Student: The target is a cupin from an Actinomycetes bacterium, possibly a single domain of it: MEITTNKPWGREVLLYQGSGYAVKRIHLNESNQTSLHYHEVKHETILMLKGKLRIEIQESGKVASEIFLASGEHFCISPKIIHRMRSIGEDSIYFEAQTDHLDDVIRISDDFGRN

The starting design is a 94-residue minibinder: EEEEEEEEEEEEEEENEKKLEELEEIIEKIVEAHKNGTEFVSDPLLDYIEAIIKEDENEEVREQAVVVVVVILFLSDKYAKRAREIFKKYVKKR

A model of the two together, with the target as the first chain:
């Protein structure tokens, strides 16, 4: 049973949750971005399905960097790594596999004022 | 005649629901094995999942089979490479 949650930048669809893990499909609207945030304990892997995704990455004490994902590529995000996803030029659709810590989000900056 | 068409639709929905339940059970077995330090994934399992992705007529069933592949890529070092290959084929076909 799919569960859809609307976000100001698009939507996420919960495709699986059980036994300590979850999988979502994320729809990120063109030229929108998620909050800049990190997770205390959540491990996640992004699997790019459609579009082009920019991932901003900040490790403690380092200069911010960025990664671009195209369809078929993946990227792993460890706990406490500050990150933000942004769609480039078109809507992005990607899978997000994660440990089951769905509320584990600490927002640093948000285009939509959700802190 | 309308009853026959409605009965066929119910049978297809029941078949698809059973497929979705089976795929979710497979995910649970993969996750449980991972937590116990063992491996449920095998090449025959991946053959079965890949066939569903390629051939099933129902998009929801195909997507749930892709979720199995995503879970394998996330949890199984041994089968991550093959899972990634299947995922790339799915993306390319879309």
């Amino acid at each position: 049973m799919e569960i859809t949650t609307n976000k100001p930048w698009g939507r996420e669809v919960l495709l699986y949750q059980g036994s300590g893990y979850a999988v979502k499909r994320i729809h990120l609207n063109e030229s929108n971005q998620t909050s800049l945030h990190y997770h205390e304990v959540k491990h996640e892997t992004i699997l790019m399905l459609k579009g082009k995704l920019r991932i901003e990455i900040q490790e403690s004490g380092k200069v911010a960097s960025e990664i671009f994902l195209a369809s078929g590529e993946h990227f792993c995000i460890s706990p406490k790594i500050i990150h933000r996803m942004r769609s480039i030029g078109e809507d992005s659709i990607y899978f997000e596999a994660q440990t089951d810590h769905l509320d584990d989000v600490i927002r640093i900056s948000d285009d939509f004022g959700r802190n | 005649e309308e009853e026959e068409e409605e009965e066929e639709e119910e049978e297809e929905e029941e078949e698809n629901e059973k497929k979705l339940e089976e795929l979710e059970e497979i995910i649970e077995k993969i996750v449980e094995a991972h937590k116990n330090g063992t491996e449920f994934v095998s090449d025959p399992l991946l053959d079965y999942i890949e066939a569903i992705i390629k051939e099933d007529e129902n998009e929801e069933v195909r997507e749930q089979a892709v979720v199995v592949v995503v879970v394998i890529l996330f949890l199984s070092d041994k089968y991550a490479k093959r899972a990634r290959e299947i995922f790339k084929k799915y993306v390319k076909k879309r």

Where do they meet?

Tutor: Mostly on the target's strands. Binder helix 1 lies against target Tyr16, Ser19 and Tyr21. Helix 3 crosses target Leu15, Val23, Arg25, Leu47 and Phe95, and helix 4 reaches from Leu47 to Leu49, Gly72 and His74. All structures and outcomes here are computed predictions, not measurements. Each variant is compared with the reference, the best design so far.

Student: Binder Leu75, in helix 3, rests on target Tyr21. What does Leu75Val do?

Tutor: It is favored by the calculation and becomes the reference. Valine keeps that contact, while binder Phe74 now also reaches target His43 and Thr99. The shorter side chain may let its neighbor settle closer.

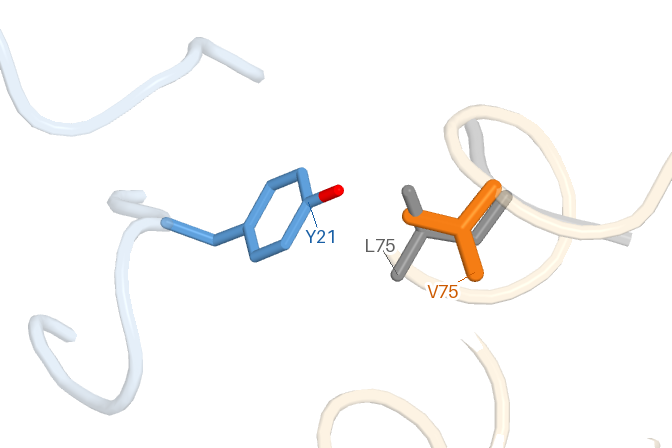
Leu75Val beside target Tyr21, with the old side chain gray, the new one orange and target residues blue. Here and below, any dashes link polar atoms that lie close in one sampled model; a bond that most other predictions lack is treated as absent in the text.

Student: And Lys35Asn/Lys93Leu? Lys35 grazes target Ser19 and Tyr21, and Lys93 has no lasting contact.

Tutor: Predicted affinity is higher, and both are kept. Asn35 hydrogen-bonds to the backbone of target Ser19, though binder Glu32 loses its bond to that serine. Leu93 makes no steady contact. The new bond may help, but neither substitution is tested alone.

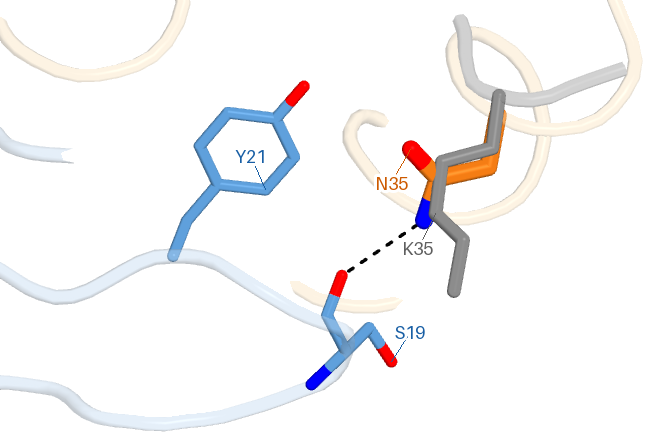
Lys35Asn with target Ser19 and Tyr21.

Student: What about Ile27Lys/Val67Tyr? Ile27 sits on target Tyr16, and Val67 on Leu15 and Val23.

Tutor: This is a far poorer predicted binder, with no reliable placement on the target. A charge and a bulky ring both enter snug nonpolar contacts, and either could be responsible.

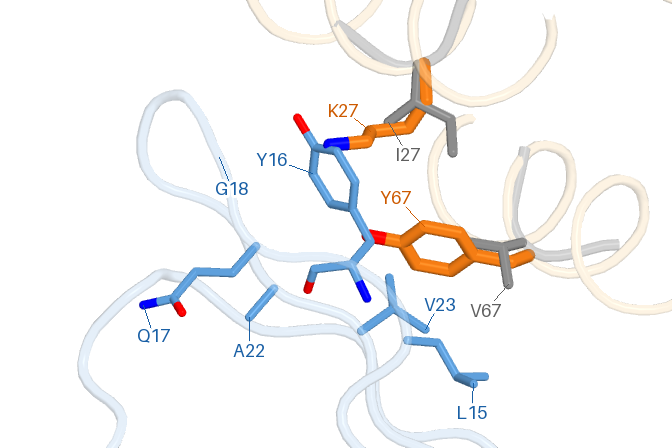
Ile27Lys/Val67Tyr laid onto the reference pose, near target Leu15, Tyr16 and Val23.

Student: In Glu24Lys/Val71Ile, Glu24 leans on target Tyr16 and Val71 only brushes Val23. How does it fare?

Tutor: It is computed to be favorable and is the new reference. Lys24 still meets Tyr16, and Ile71 packs against both Tyr16 and Val23. The extra methyl group plausibly fills a gap, although the lysine may contribute.

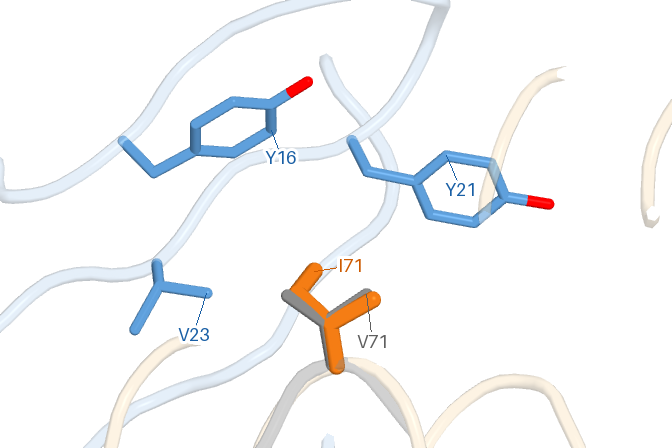
Val71Ile among target Tyr16, Tyr21 and Val23.

Student: Val67Leu/Arg94Val changes the valine on target Leu15 and Val23, and a loop arginine lying on Leu49. What happens?

Tutor: Predicted affinity is much lower. Leu67 adds target Tyr16, but binder Lys24 loses it, binder Glu63 leaves Leu15, and Val94 scarcely reaches Leu49. Crowding at 67 would fit the tyrosine variant too, though the lost arginine could also matter.

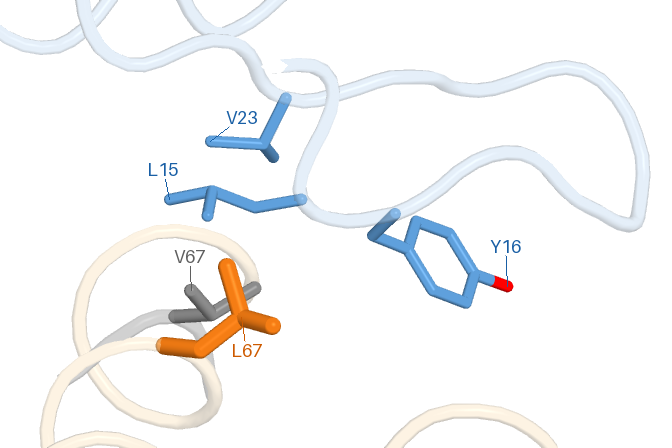
Val67Leu against target Leu15, Tyr16 and Val23.

Student: How about Glu32Tyr/Asn35Gln? Glu32 skims target Ser19, and Asn35 bonds to its backbone.

Tutor: Predicted affinity is essentially unchanged, so the reference stays. Gln35 makes the same bond and Tyr32 finds no steady partner. Either amide seems able to reach this loop.

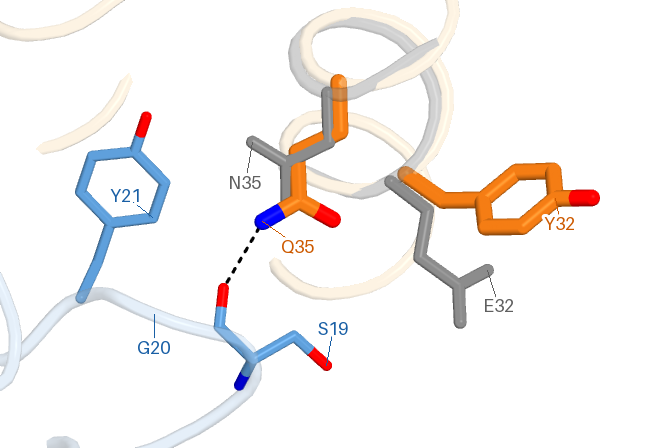
Glu32Tyr/Asn35Gln near target Ser19, Gly20 and Tyr21.

Student: Take Glu63Lys/Phe74Leu. Glu63 forms a salt bridge with target Arg25, touches Leu15 and Phe95, and lies near Glu2. Phe74 spans target Tyr21, His43 to Thr45, and Ala97 to Thr99.

Tutor: The calculation strongly disfavors it and gives no dependable pose. Lysine would put a positive charge beside Arg25, and leucine covers less surface. This variant cannot separate the two effects.

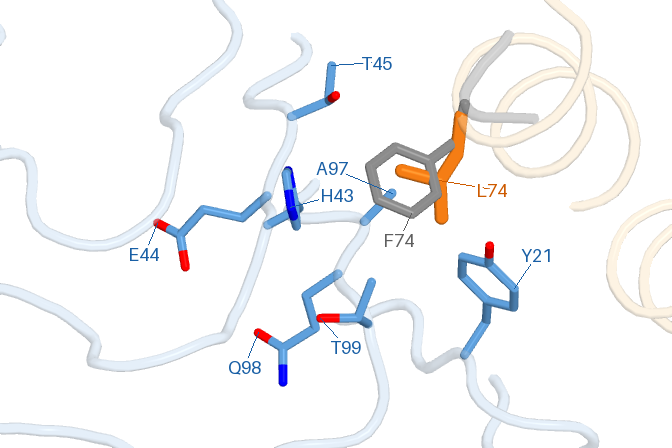
Phe74Leu with target Tyr21, His43 to Thr45, and Ala97 to Thr99.

Student: What of Gln64Met/Arg84Leu? Gln64 just grazes target Leu15, and Arg84, in helix 4, rests on His74.

Tutor: It is a better predicted binder, and both substitutions carry forward. The new residues touch the same partners, and binder Lys24 slips off target Tyr16, so the contacts do not explain the gain.

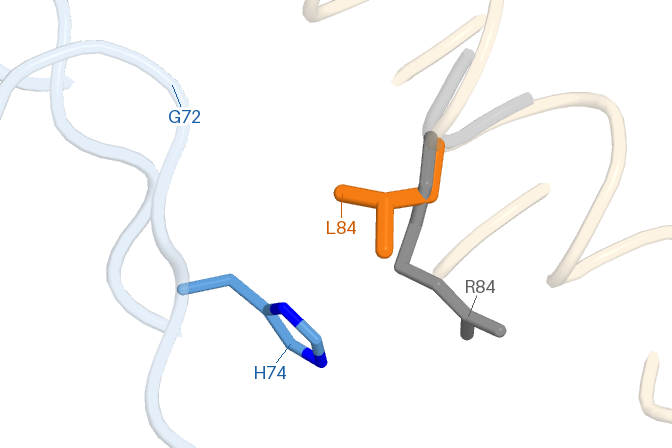
Arg84Leu beside target Gly72 and His74.

Student: Phe74Leu/Lys88Asp changes that broadly packed ring and a lysine lying on target Gly72. What is the result?

Tutor: It is computed to be unfavorable. Leu74 retains only target Tyr21, Thr45 and Ala97, Asp88 hardly meets Gly72, and binder Asn35 loses its backbone bond. The cost could come from either substitution.

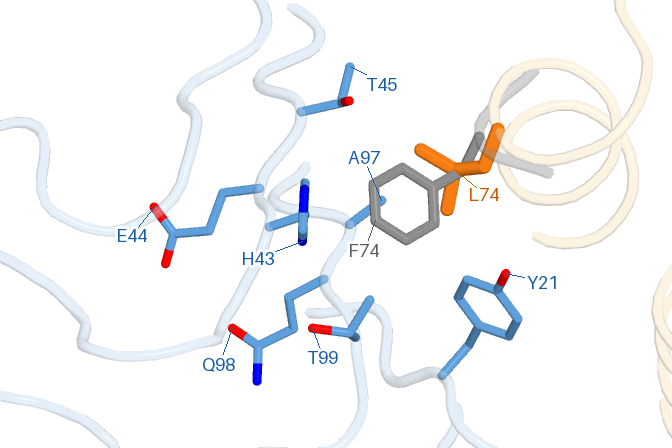
Phe74Leu facing target Tyr21, Thr45, Ala97 and their neighbors.

Student: And Glu28Asp/Phe87Tyr? Glu28 hydrogen-bonds to target Tyr16 and Ser19, while Phe87 packs against Leu47, Met48, Gly72 and Phe95.

Tutor: The calculation is indifferent. Asp28 keeps only the Tyr16 bond. Tyr87 preserves the ring's packing and adds bonds to the backbone of target Leu47 and Met48. These may only repay the cost of taking a hydroxyl out of water.

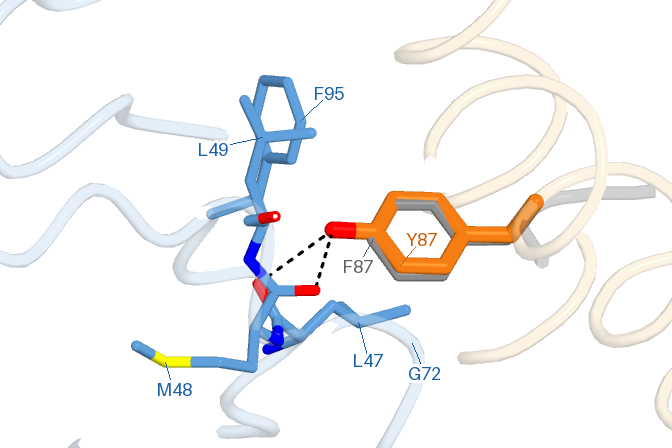
Phe87Tyr with target Leu47, Met48, Gly72 and Phe95.

Student: Val31Thr/Phe87Val alters the same ring, plus the valine on target Ser19 and Tyr21. Where does that lead?

Tutor: To a much lower predicted affinity. Thr31 holds only Tyr21, Val87 only Leu47, and binder Val70 loses target Val23 and Leu47. Valine probably leaves a hollow that either aromatic ring fills, though the polar threonine may share the blame.

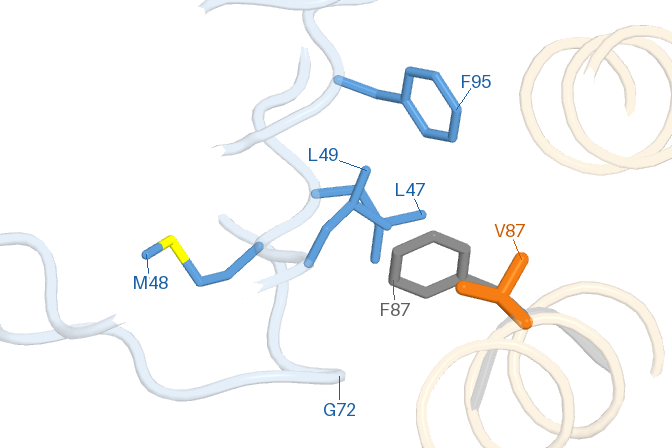
Phe87Val with target Leu47, Met48, Gly72 and Phe95.

Student: What does Lys88Arg do alone, where the lysine lies on target Gly72?

Tutor: It is neither favored nor disfavored by the calculation. Arginine keeps the packing and adds a hydrogen bond to the Gly72 backbone, perhaps one that water could make just as well.

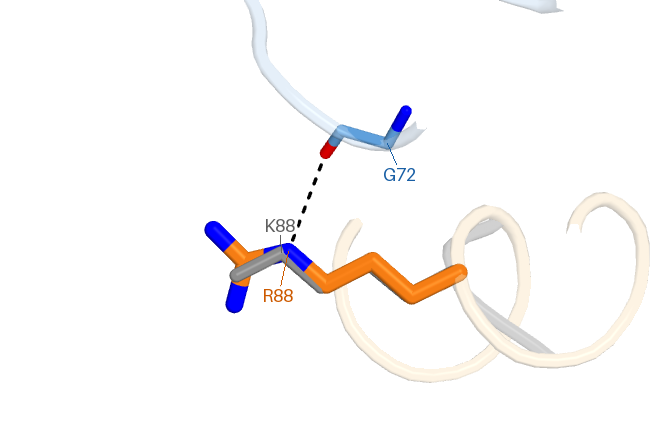
Lys88Arg beside target Gly72.

Student: And Glu63Ser, at the glutamate that pairs with target Arg25 and touches Leu15 and Phe95?

Tutor: That single substitution makes a far poorer predicted binder. Serine barely reaches target Arg25 or Glu2, and both the salt bridge and the packing disappear. They apparently outweigh any repulsion from Glu2, which also fits the lysine variant.

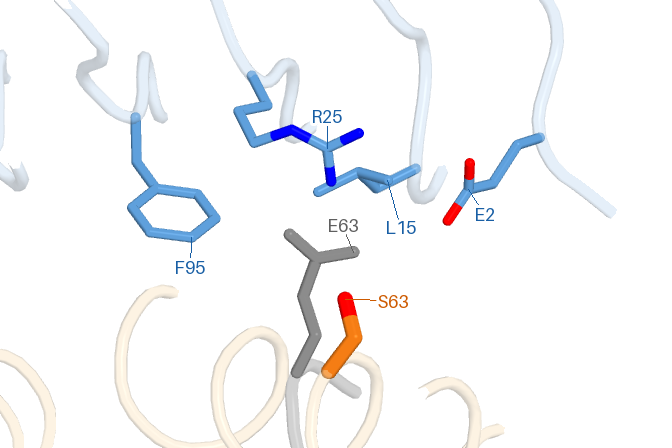
Glu63Ser with target Glu2, Leu15, Arg25 and Phe95.

Student: Glu28Met replaces the glutamate bonded to target Tyr16 and Ser19. What follows?

Tutor: Predicted affinity holds about level. Methionine only brushes those residues, while binder Glu32 regains its bond to Ser19. The Glu28 bonds seem dispensable, possibly because that neighbor compensates.

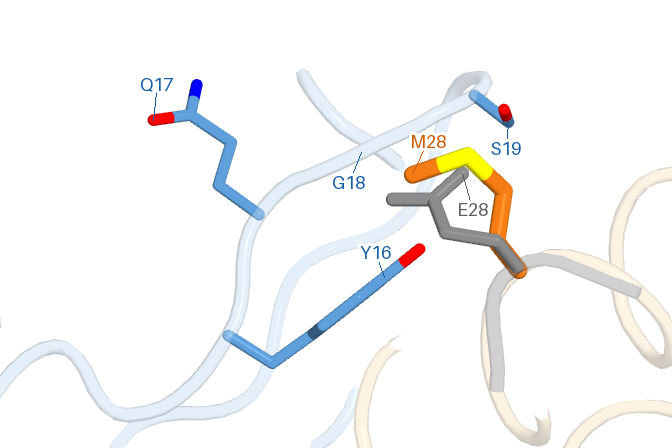
Glu28Met near target Tyr16 and Ser19.

Student: How about Glu25Lys/Glu28Asp, changing that glutamate again and one with no steady target contact?

Tutor: It is computed to be neutral. Lys25 stays clear of the target, and Asp28 again bonds only to Tyr16. This part of helix 1 appears tolerant.

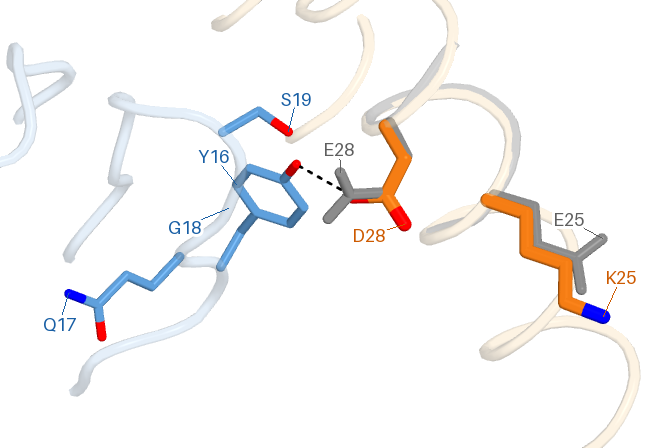
Glu25Lys/Glu28Asp near target Tyr16 and Ser19.

Student: In Glu60Asp/Val66Leu, Glu60 sits near the like charge of target Glu2, and Val66 touches Phe95. Any effect?

Tutor: The variant is a comparable predicted binder. Asp60 remains near Glu2 and Leu66 stays on Phe95, with some reshuffling of helix 4 contacts. Both substitutions preserve the chemistry, which may be why little changes.

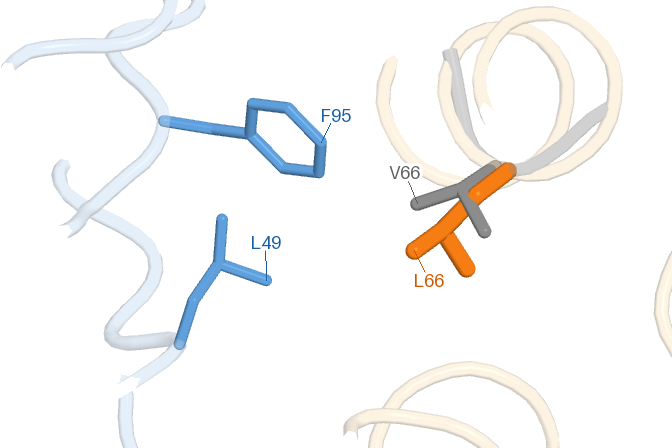
Val66Leu with target Leu49 and Phe95.

Student: Then Asn35Ile/Val70Ile? Asn35 bonds to the target Ser19 backbone, and Val70 nestles among Val23, Leu47 and Phe95.

Tutor: Predicted affinity barely moves. Ile70 keeps all three partners, while Ile35 cannot make the side-chain bond. Either that bond is worth little, or the larger residue at 70 offsets its loss.

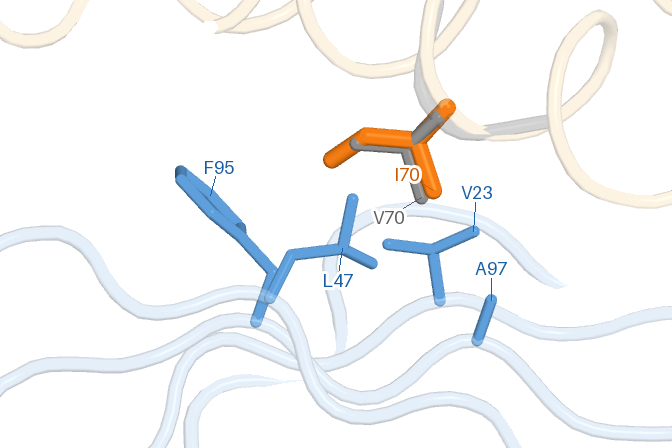
Val70Ile among target Val23, Leu47, Phe95 and Ala97.

Student: What about Leu84Ser/Phe87Tyr, with Leu84 on target His74 and Phe87 in its site beside Leu47?

Tutor: The calculation shows no real preference. Tyr87 repeats its backbone bonds, Ser84 scarcely touches His74, and binder Leu73 picks up that histidine. A large hydrophobic residue at 84 seems unnecessary, at least in this pairing.

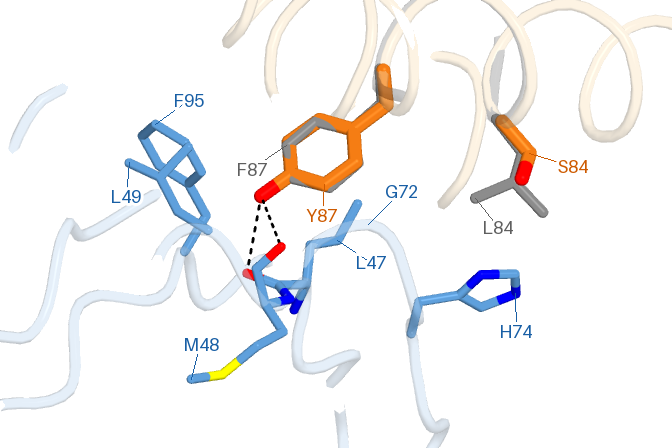
Leu84Ser/Phe87Tyr with target Leu47, Met48, Gly72, His74 and Phe95.

Student: And Phe74Val/Lys88Arg, changing the ring that stretches from target Tyr21 to Thr99, and the lysine on Gly72?

Tutor: Predicted affinity is about the same. Val74 touches only target Thr45, and Arg88 again bonds to Gly72. Binder Val67 and Ile71 gain target Tyr16 and Tyr21 respectively, perhaps compensating. Since arginine alone is neutral, the ring looks replaceable despite its broad contact. The Phe74Leu variants may therefore owe their losses more to Lys63 and Asp88.

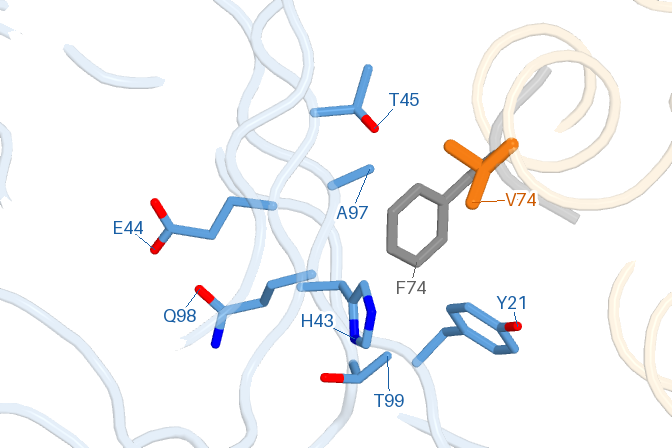
Phe74Val with target Tyr21, Thr45, Ala97 and their neighbors.

Student: Which design is best overall?

Tutor: The one carrying Glu24Lys/Lys35Asn/Gln64Met/Val71Ile/Leu75Val/Arg84Leu/Lys93Leu. It is a far better predicted binder than the start, with a confidently modelled interface.

Its sequence is: EEEEEEEEEEEEEEENEKKLEELKEIIEKIVEAHNNGTEFVSDPLLDYIEAIIKEDENEEVREMAVVVVVIILFVSDKYAKRALEIFKKYVKLR

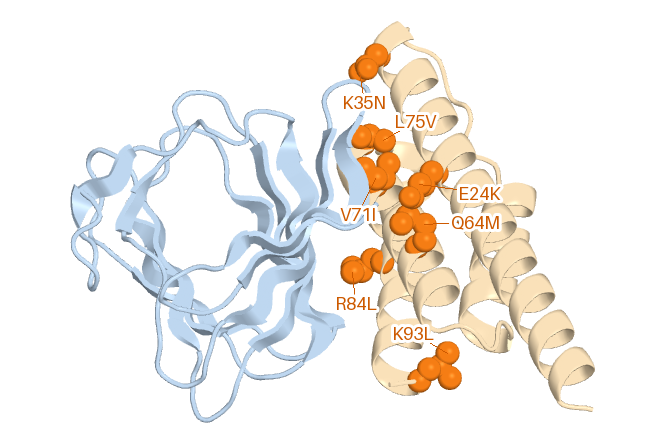
The final complex, with the target pale blue, the binder pale orange and side chains that differ from the start as orange spheres.

Student: So what does this target want from a binder?

Tutor: The predictions favor a nonpolar face over the target's strands, with glutamate at binder position 63 pairing with target Arg25. They also favor an aromatic ring at 87 against target Leu47 and Phe95, and compact hydrophobic residues along helix 3: valine at 67 and 75, valine or isoleucine at 70, and isoleucine at 71. Of these preferences, only those at 63 and 75 rest on single substitutions.

Binder positions 28, 35, 74 and 84 appear more forgiving, and extra hydrogen bonds at 87 and 88 bring no clear predicted gain. The clearest thing to avoid is losing Glu63. With less certainty, because they come in pairs, the predictions also disfavor enlarging 67, shrinking 87 or 94, making 27 or 31 polar, and placing aspartate at 88.